Side-chain swaps in a minibinder against an AbiGi family antitoxin

The target is an abortive infection system antitoxin of the AbiGi family, from Gammaproteobacteria.

Target sequence: MNKFTQDDQSDFLIHLVGKDESYTTFMNILSQGRIKSINAFGFNRMKHGKLSICFSEIPPVFIKKLVKRRANYGIAFKKSWLQEKGAQRIWYIEKNSKLHSSLVNISNELSVLIQDEFNNLAPFIDVSGDYGTSSYRFEWEREWRLIGDLSFTPDDVEFLILPGKDHDAAREFFADAELDGIGPNYNCPYYDPTTDYLCE

Starting 76-residue minibinder: MTEKEKRFLELYKKFFPEDLLEDFDEDKFTEEEVLDLVEFFAHVNGIKADSDKALDIALDMLESNPQYKEIFESLQ

In silico complex, binder last:
């Protein structure tokens, strides 16, 4: 037994799809075997312009909290597999800290040659803090980012998260798609985020 | 809300839809909440200006960004 293993670690990363109209989007992603990156994130996001896909390494006991806040649909992948694709943890820095000031100064003074290297780092840097009366503090989500799109097959998916009312319909849809030769089938576990407990 | 604040929120939603909750209703955003978002955008993008200048700079940055055409054209 590894003495340094911590219970709050996870072997999987979860991509959340959203709440409203999310079933159609979720099913389209799975049918195509592709997640498209549509947003730039991180420090200087308007300047670097690198689109990314977000994942959460949140411990199973907190999955309901994350789903309640963001989405009822999710696709889980093995963390090691996404690391091989280039996924990386987010570096959370504090607003108005010396680190934040240093990043601002560096980003404003870099030569064109070095700017490209900084833009490889910037998508993975979030600035946590208070902004007026609002707070931006999401370190508890343990976010990971992957630059670009992700292609995958059913074998790459560890489990799916979707409302229990949708489980039978989704299983039938994917089974029929495979039978008809028009799409992949997902035989992995399906979990209802409102009733199932992943760590039980 | 001012016309500039409404325009900022509209552009922000198009650039960064995943920053906002899916049940977001932009008609229910307070002016204070929009200004908080402007401050966030400014700090994340290295804008060193007071709140009035920050909004103008943020709008210019969003409207002139090379990614603007790609993002909106790809969504047609």
């Amino acid at each position: 037994m590894n003495k340094f293993t911590q219970d709050d670690q996870s072997d999987f990363l979860i991509h959340l799809v959203g709440k409203d109209e999310s079933y159609t989007t979720f099913m389209n992603i799975l049918s195509q075997g592709r997640i498209k990156s549509i947003n730039a994130f991180g420090f200087n996001r308007m300047k670097h312009g690198k689109l990314s896909i977000c994942f959460s390494e949140i411990p199973p006991v907190f999955i309901k909290k994350l789903v309640k806040r963001r989405a009822n649909y999710g696709i889980a992948f093995k963390k090691s597999w996404l690391q091989e694709k280039g996924a990386q943890r987010i570096w959370y820095i504090e607003k108005n800290s010396k680190l934040h000031s240093s990043l601002v100064n560096i980003s404003n003074e870099l030569s064109v040659l070095i700017q490209d290297e900084f833009n490889n780092l910037a998508p993975f840097i979030d600035v946590s803090g208070d902004y007026g009366t609002s707070s931006y503090r999401f370190e508890w989500e343990r976010e990971w980012r992957l630059i670009g799109d992700l292609s995958f097959t059913p074998d790459d998916v560890e489990f799916l998260i979707l409302p229990g009312k949708d489980h039978d319909a989704a299983r039938e849809f994917f089974a029929d798609a495979e039978l008809d030769g028009i799409g992949p089938n997902y035989n992995c576990p399906y979990y209802d985020p409102t009733t199932d407990y992943l760590c039980e | 809300m001012t016309e500039k604040e409404k325009r900022f929120l509209e552009l922000y939603k198009k650039f960064f839809p995943e920053d906002l909750l899916e049940d977001f209703d932009e008609d229910k955003f307070t002016e204070e909440e929009v200004l908080d978002l402007v401050e966030f955008f400014a700090h994340v993008n290295g804008i060193k200006a007071d709140s009035d200048k920050a909004l103008d700079i943020a709008l210019d940055m969003l409207e002139s960004n090379p990614q603007y055409k790609e993002i909106f054209e790809s969504l047609q």

All structures and binding effects described here come from computation, and none has been measured.

Round 1. The starting design, our first incumbent, receives E39D+V44K in helix 2. Binder E39 forms a salt bridge with target K95 and contacts target Y131 and G132, while binder V44 shares a backbone hydrogen bond with target N44 and rests against target R45. In this variant, interaction with the target is predicted to be disfavoured. The model cannot place the binder reliably. The shorter aspartate may fall short of K95, or lysine may be repelled by R45, but the paired swaps cannot be judged separately.

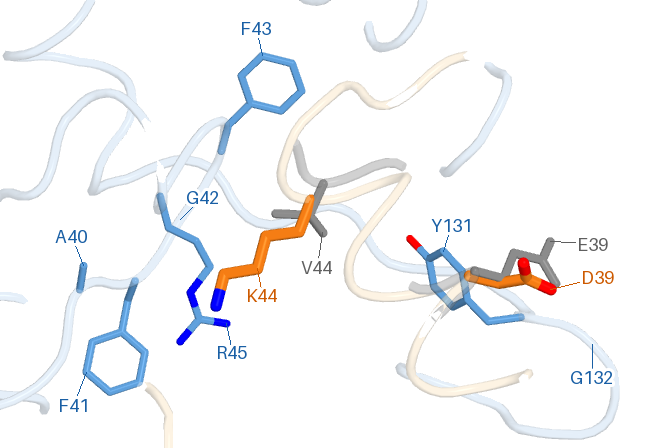
V44K+E39D laid onto the earlier pose near target F43, R45, Y131 and G132, with old side chains gray, new ones orange and target residues blue. These views use one predicted model apiece and draw its polar contacts as dashes; some don't hold up in repeat predictions, and the text doesn't count them.

Round 2. The swaps are L21I+E22D+D36F+Q67E. Binder D36 lies against target Y131 and G132 and hydrogen-bonds to the side chains and backbone of target T133 and S134. Binder L21 grazes target R69, binder E22 touches target K19, and binder Q67 has no regular partner. Predicted recognition of the target is poorer. No dependable pose emerges. Phenylalanine cannot supply the hydrogen bonds of D36, making it a plausible cause among the four swaps.

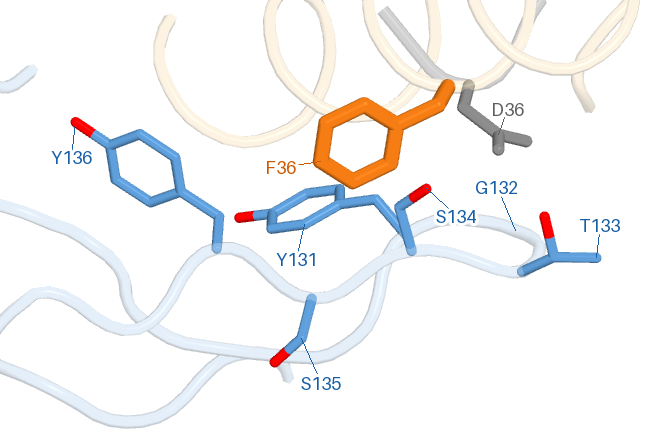
D36F beside target Y131, G132, T133 and S134.

Round 3. L21F enlarges the loop leucine that brushes target R69. The model expects binding to rise, and the variant becomes the incumbent. Binder F21 makes no lasting contact with the target. Elsewhere, binder E32 gains a hydrogen bond to target T133, and binder V44 loses contact with target R45. These changes do not clearly explain the gain, which may be indirect.

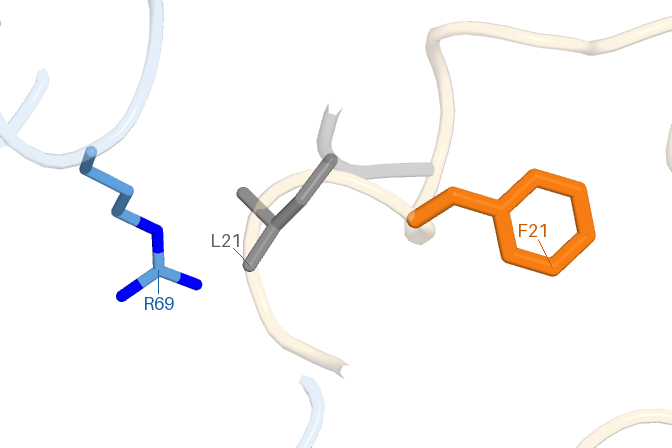
L21F beside target R69.

Round 4. F40N replaces a helix 2 ring that sits against target Y131 and Y136. Judged against the incumbent, the computed effect on binding is a large reduction. The asparagine variant has no convincing placement. Its short polar side chain probably cannot cover the two tyrosines as phenylalanine does.

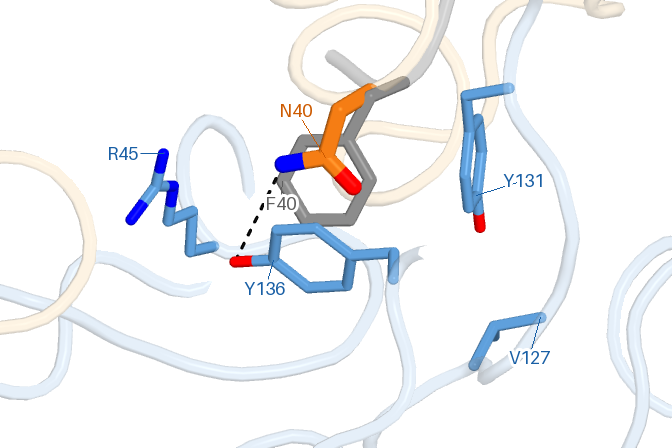
F40N among target R45, V127, Y131 and Y136.

Round 5. Next comes V44L+K48P. Binder V44 bonds backbone to backbone with target N44 and now touches target V127, while binder K48 has no consistent contact. The pair moves predicted binding essentially nowhere, so the incumbent stays. Binder L44 keeps the backbone bond and reaches target G42, F43, D126 and V127; the proline finds no partner. Binder Y68 gains a hydrogen bond to the target as binder E32 loses one. Leucine appears to fit, but extra contacts need not mean a better design.

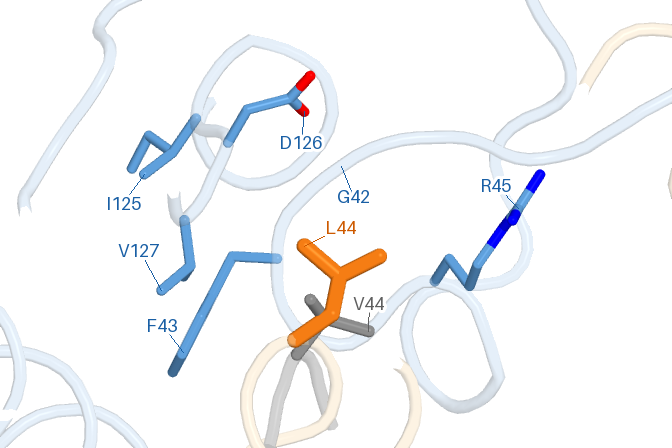
V44L among target G42, F43, D126 and V127.

Round 6. D19W+E22T+D36Q+V44W alters four contacting residues. Binder D19 pairs with target R45, binder E22 leans on target R69, binder D36 bonds to target T133 and S134, and binder V44 meets target N44 and V127. With these swaps, the modelled interaction is disfavoured. The pose is too uncertain to read. A lost salt bridge, disturbed hydrogen bonds and two bulky tryptophans could each contribute.

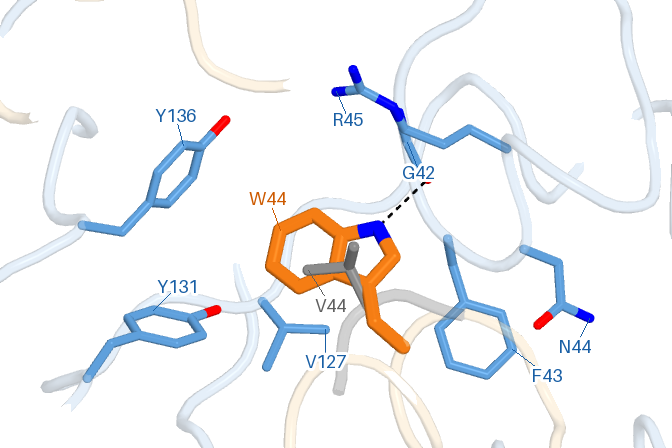
V44W near target F43, N44, R45 and V127.

Round 7. F16Y adds a hydroxyl to a loop ring resting on target R45 and M46. In this variant, predicted recognition is better, and it takes over as incumbent. Binder Y16 retains both contacts, adds target N39 and F41, and hydrogen-bonds to the backbone of target A40. The likely advantage is that tyrosine preserves the aromatic packing while supplying a polar anchor.

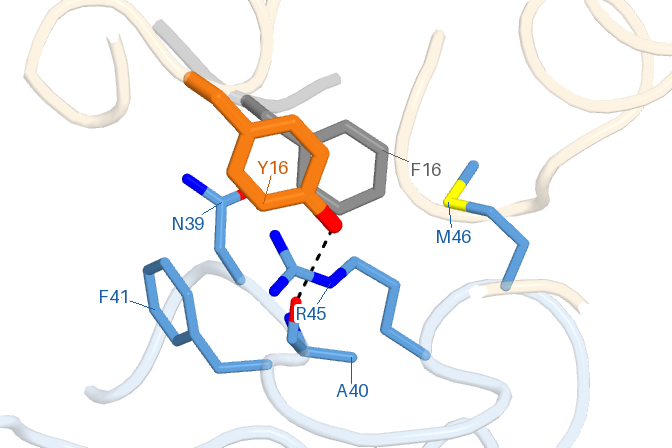
F16Y among target N39, A40, F41, R45 and M46.

Round 8. In E22Q+F40R, the outgoing glutamate touches target F138 and the outgoing ring touches target Y131 and Y136. The model expects binding to hold, and neither swap is kept. Binder Q22 stays on F138 and adds a backbone bond with target S135. Binder R40 contacts both tyrosines, hydrogen-bonds to Y136 and forms a salt bridge with target D126, though it approaches the positive target R45. Unlike asparagine, arginine seems long enough to preserve the packing, with repulsion perhaps offsetting its new bonds.

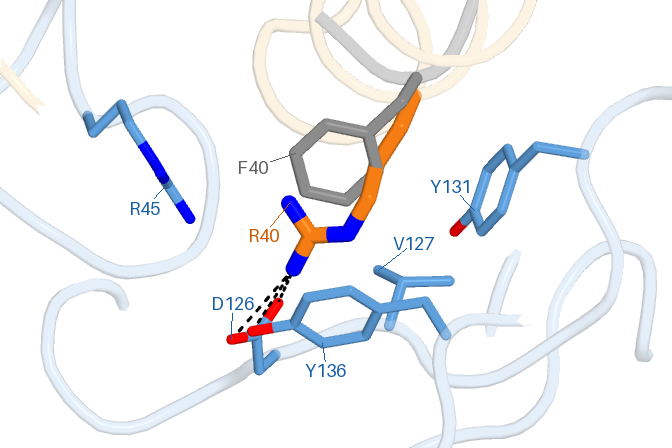
F40R among target R45, D126, Y131 and Y136.

Round 9. E22N+E33I replaces two glutamates, the first lying against target F138 and the second lacking a stable contact. The predicted effect on binding is an improvement, and both swaps enter the incumbent. Binder N22 keeps the F138 contact and hydrogen-bonds to target S135 and the backbone of target S135, Y136 and R137. Binder I33 only skims target S134, and binder F21 gains a backbone bond to target R69. The short amide probably suits this stretch of target backbone, although neither swap is tested alone.

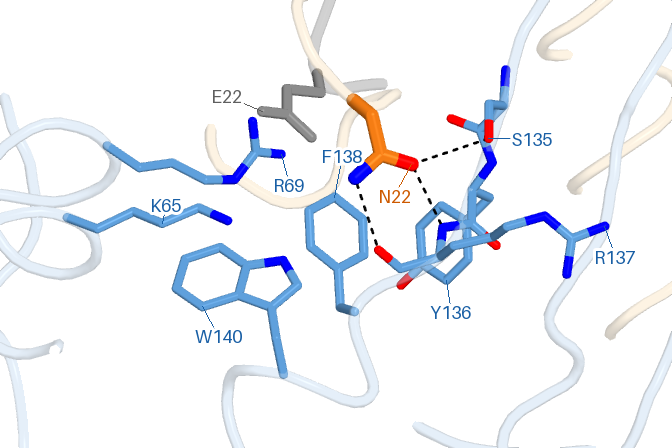
E22N near target R69, S135, Y136, R137 and F138.

Round 10. E26Q neutralises a loop glutamate that forms a salt bridge with target K19. The swap pushes predicted binding downward and is dropped. Binder Q26 hardly reaches K19, and binder E18 and D19 lose bonds to target R70 and Y136, respectively, despite new contacts elsewhere. Since glutamine is nearly the same size as glutamate, the charge is probably what matters.

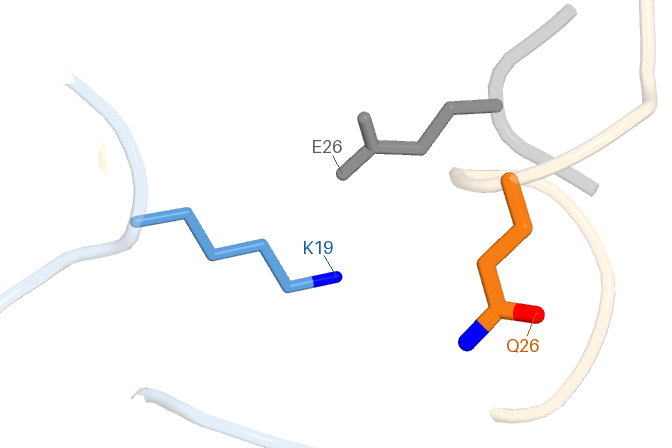
E26Q beside target K19.

Round 11. D19G+E39Y replaces two acids. Binder D19 pairs with target R45 and hydrogen-bonds to target Y136; binder E39 pairs with target K95 and contacts target Y131 and G132. In this variant, interaction is predicted to be strongly disfavoured. The glycine holds no contact, the tyrosine only grazes Y131, and the binder loop loses contacts with target M46, R69 and R70. Losing both salt bridges is the likely cause, and glycine may also loosen the loop.

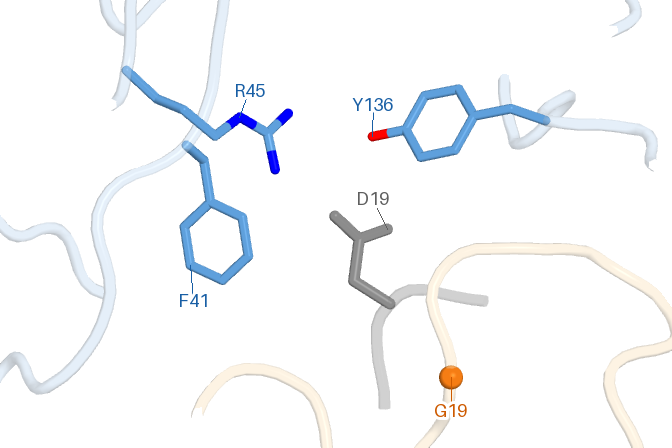
D19G near target F41, R45 and Y136.

Round 12. E39I+V44S changes the glutamate paired with target K95 and the valine now nestled against target R45 and V127. Modelled recognition is much poorer. Binder I39 makes only a glancing contact with target Y131. Binder S44 keeps the backbone bond to target N44 but loses the packing. The swaps seem to put a nonpolar group where charge is useful and a small polar group where nonpolar bulk is useful, though their shares of the loss are unknown.

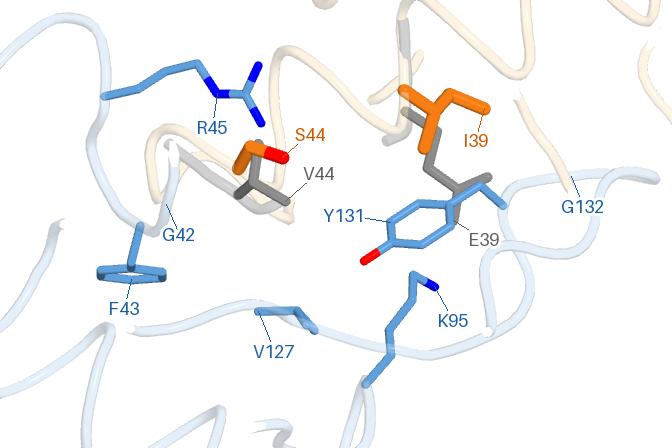
V44S+E39I near target R45, K95, V127 and Y131.

Round 13. D36Q, on its own, lengthens and neutralises the aspartate bonded to target T133 and S134. The model expects binding to fall sharply. It finds no trustworthy pose, but the single swap shows that this position matters in itself. A short carboxylate probably matches the hydroxyl and backbone groups of this target turn, a reading consistent with rounds 2 and 6.

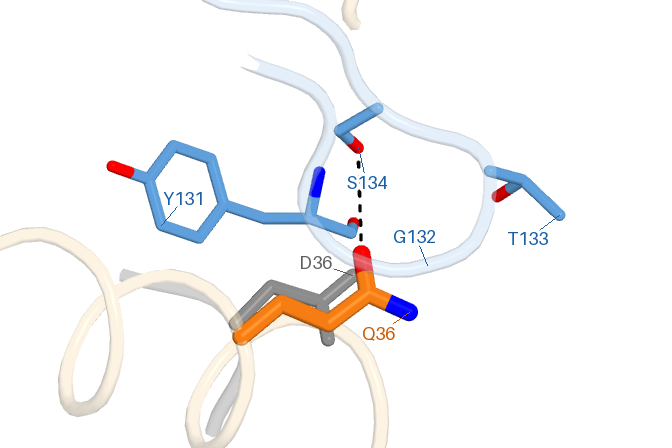
D36Q beside target Y131, G132, T133 and S134.

Round 14. D23N+F41W changes a loop aspartate that brushes target R69 and a helix 2 ring that presses on target M46. Relative to the incumbent, the expected effect on binding is a large reduction. Binder N23 has no settled contact. Binder W41 still meets M46, but binder Y16 and N45 lose their packing on it, and binder L20 loses its backbone bond to target R69. The larger ring may crowd its neighbours away from the methionine, though D23N could also contribute.

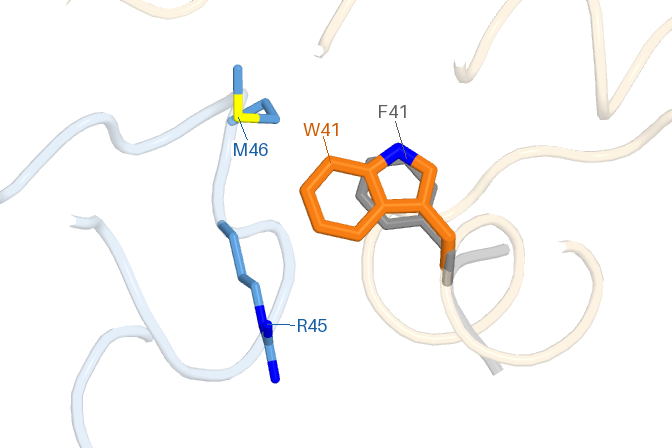
Binder F41W beside target R45 and M46.

Round 15. The swaps are E5Q+F21L+G46A+Q67L. Binder E5 has no regular partner, while binder F21 now bonds through its backbone to target R69 and lies against target Y131 and S134 to Y136. Binder G46 skims target F43, N44, V104 and N108. Binder Q67 hydrogen-bonds to target I38 and N39 and touches target L51. Together the swaps push predicted binding upward, and all are kept. Binder A46 settles against target F43 and V104, binder L67 against target N39 and L51, and binder L21 against target R69; binder Q5 stays uninvolved. Binder L37 and H43 gain contacts as binder D19 and L20 lose some. Better nonpolar packing may explain the gain, but no single swap can be credited.

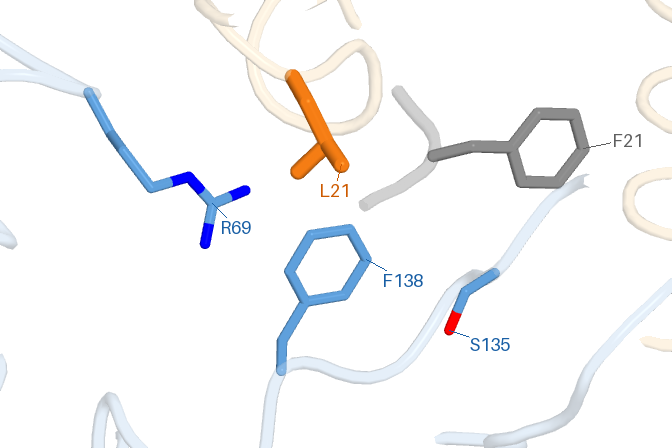
F21L near target R69, S135 and F138, with the old binder laid onto the new pose.

The round 15 design is the best overall, with predicted binding far better than the start. It carries E5Q+F16Y+E22N+E33I+G46A+Q67L, position 21 having returned to leucine.

Final sequence: MTEKQKRFLELYKKFYPEDLLNDFDEDKFTEEIVLDLVEFFAHVNAIKADSDKALDIALDMLESNPLYKEIFESLQ

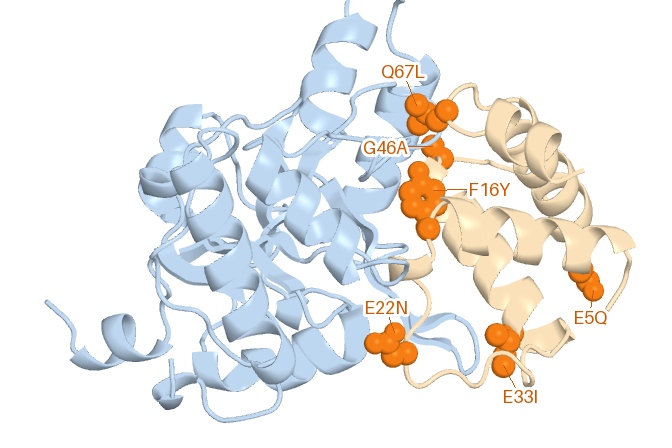
The whole final complex, with the target pale blue, the binder pale orange and side chains that differ from the start as orange spheres.

The predictions favour a binder that grips two main patches. Target M46 is surrounded by binder F15, Y16, F41, N45, M61, L62 and N65. Here tyrosine is preferred to phenylalanine at binder position 16, and phenylalanine is the safer ring at 41. Nearby, an acid at 19 pairs with target R45, and valine or leucine suits position 44. At the second patch, target Y131 to Y136, the binder does best with aspartate at 36, glutamate at 39 and a side chain at 40 large enough to cover both tyrosines.

Around these patches, the model prefers glutamate to glutamine at binder position 26. Asparagine at 22, alanine at 46 and leucine at 67 also look useful, although each arrives with other swaps, and N22 ends up engaging target R69 in place of its earlier partners. The clearest things to avoid are glutamine at 36 and asparagine at 40. Combined swaps also argue against removing the acids at 19 and 39, placing tryptophan at 41, or placing lysine, serine or tryptophan at 44.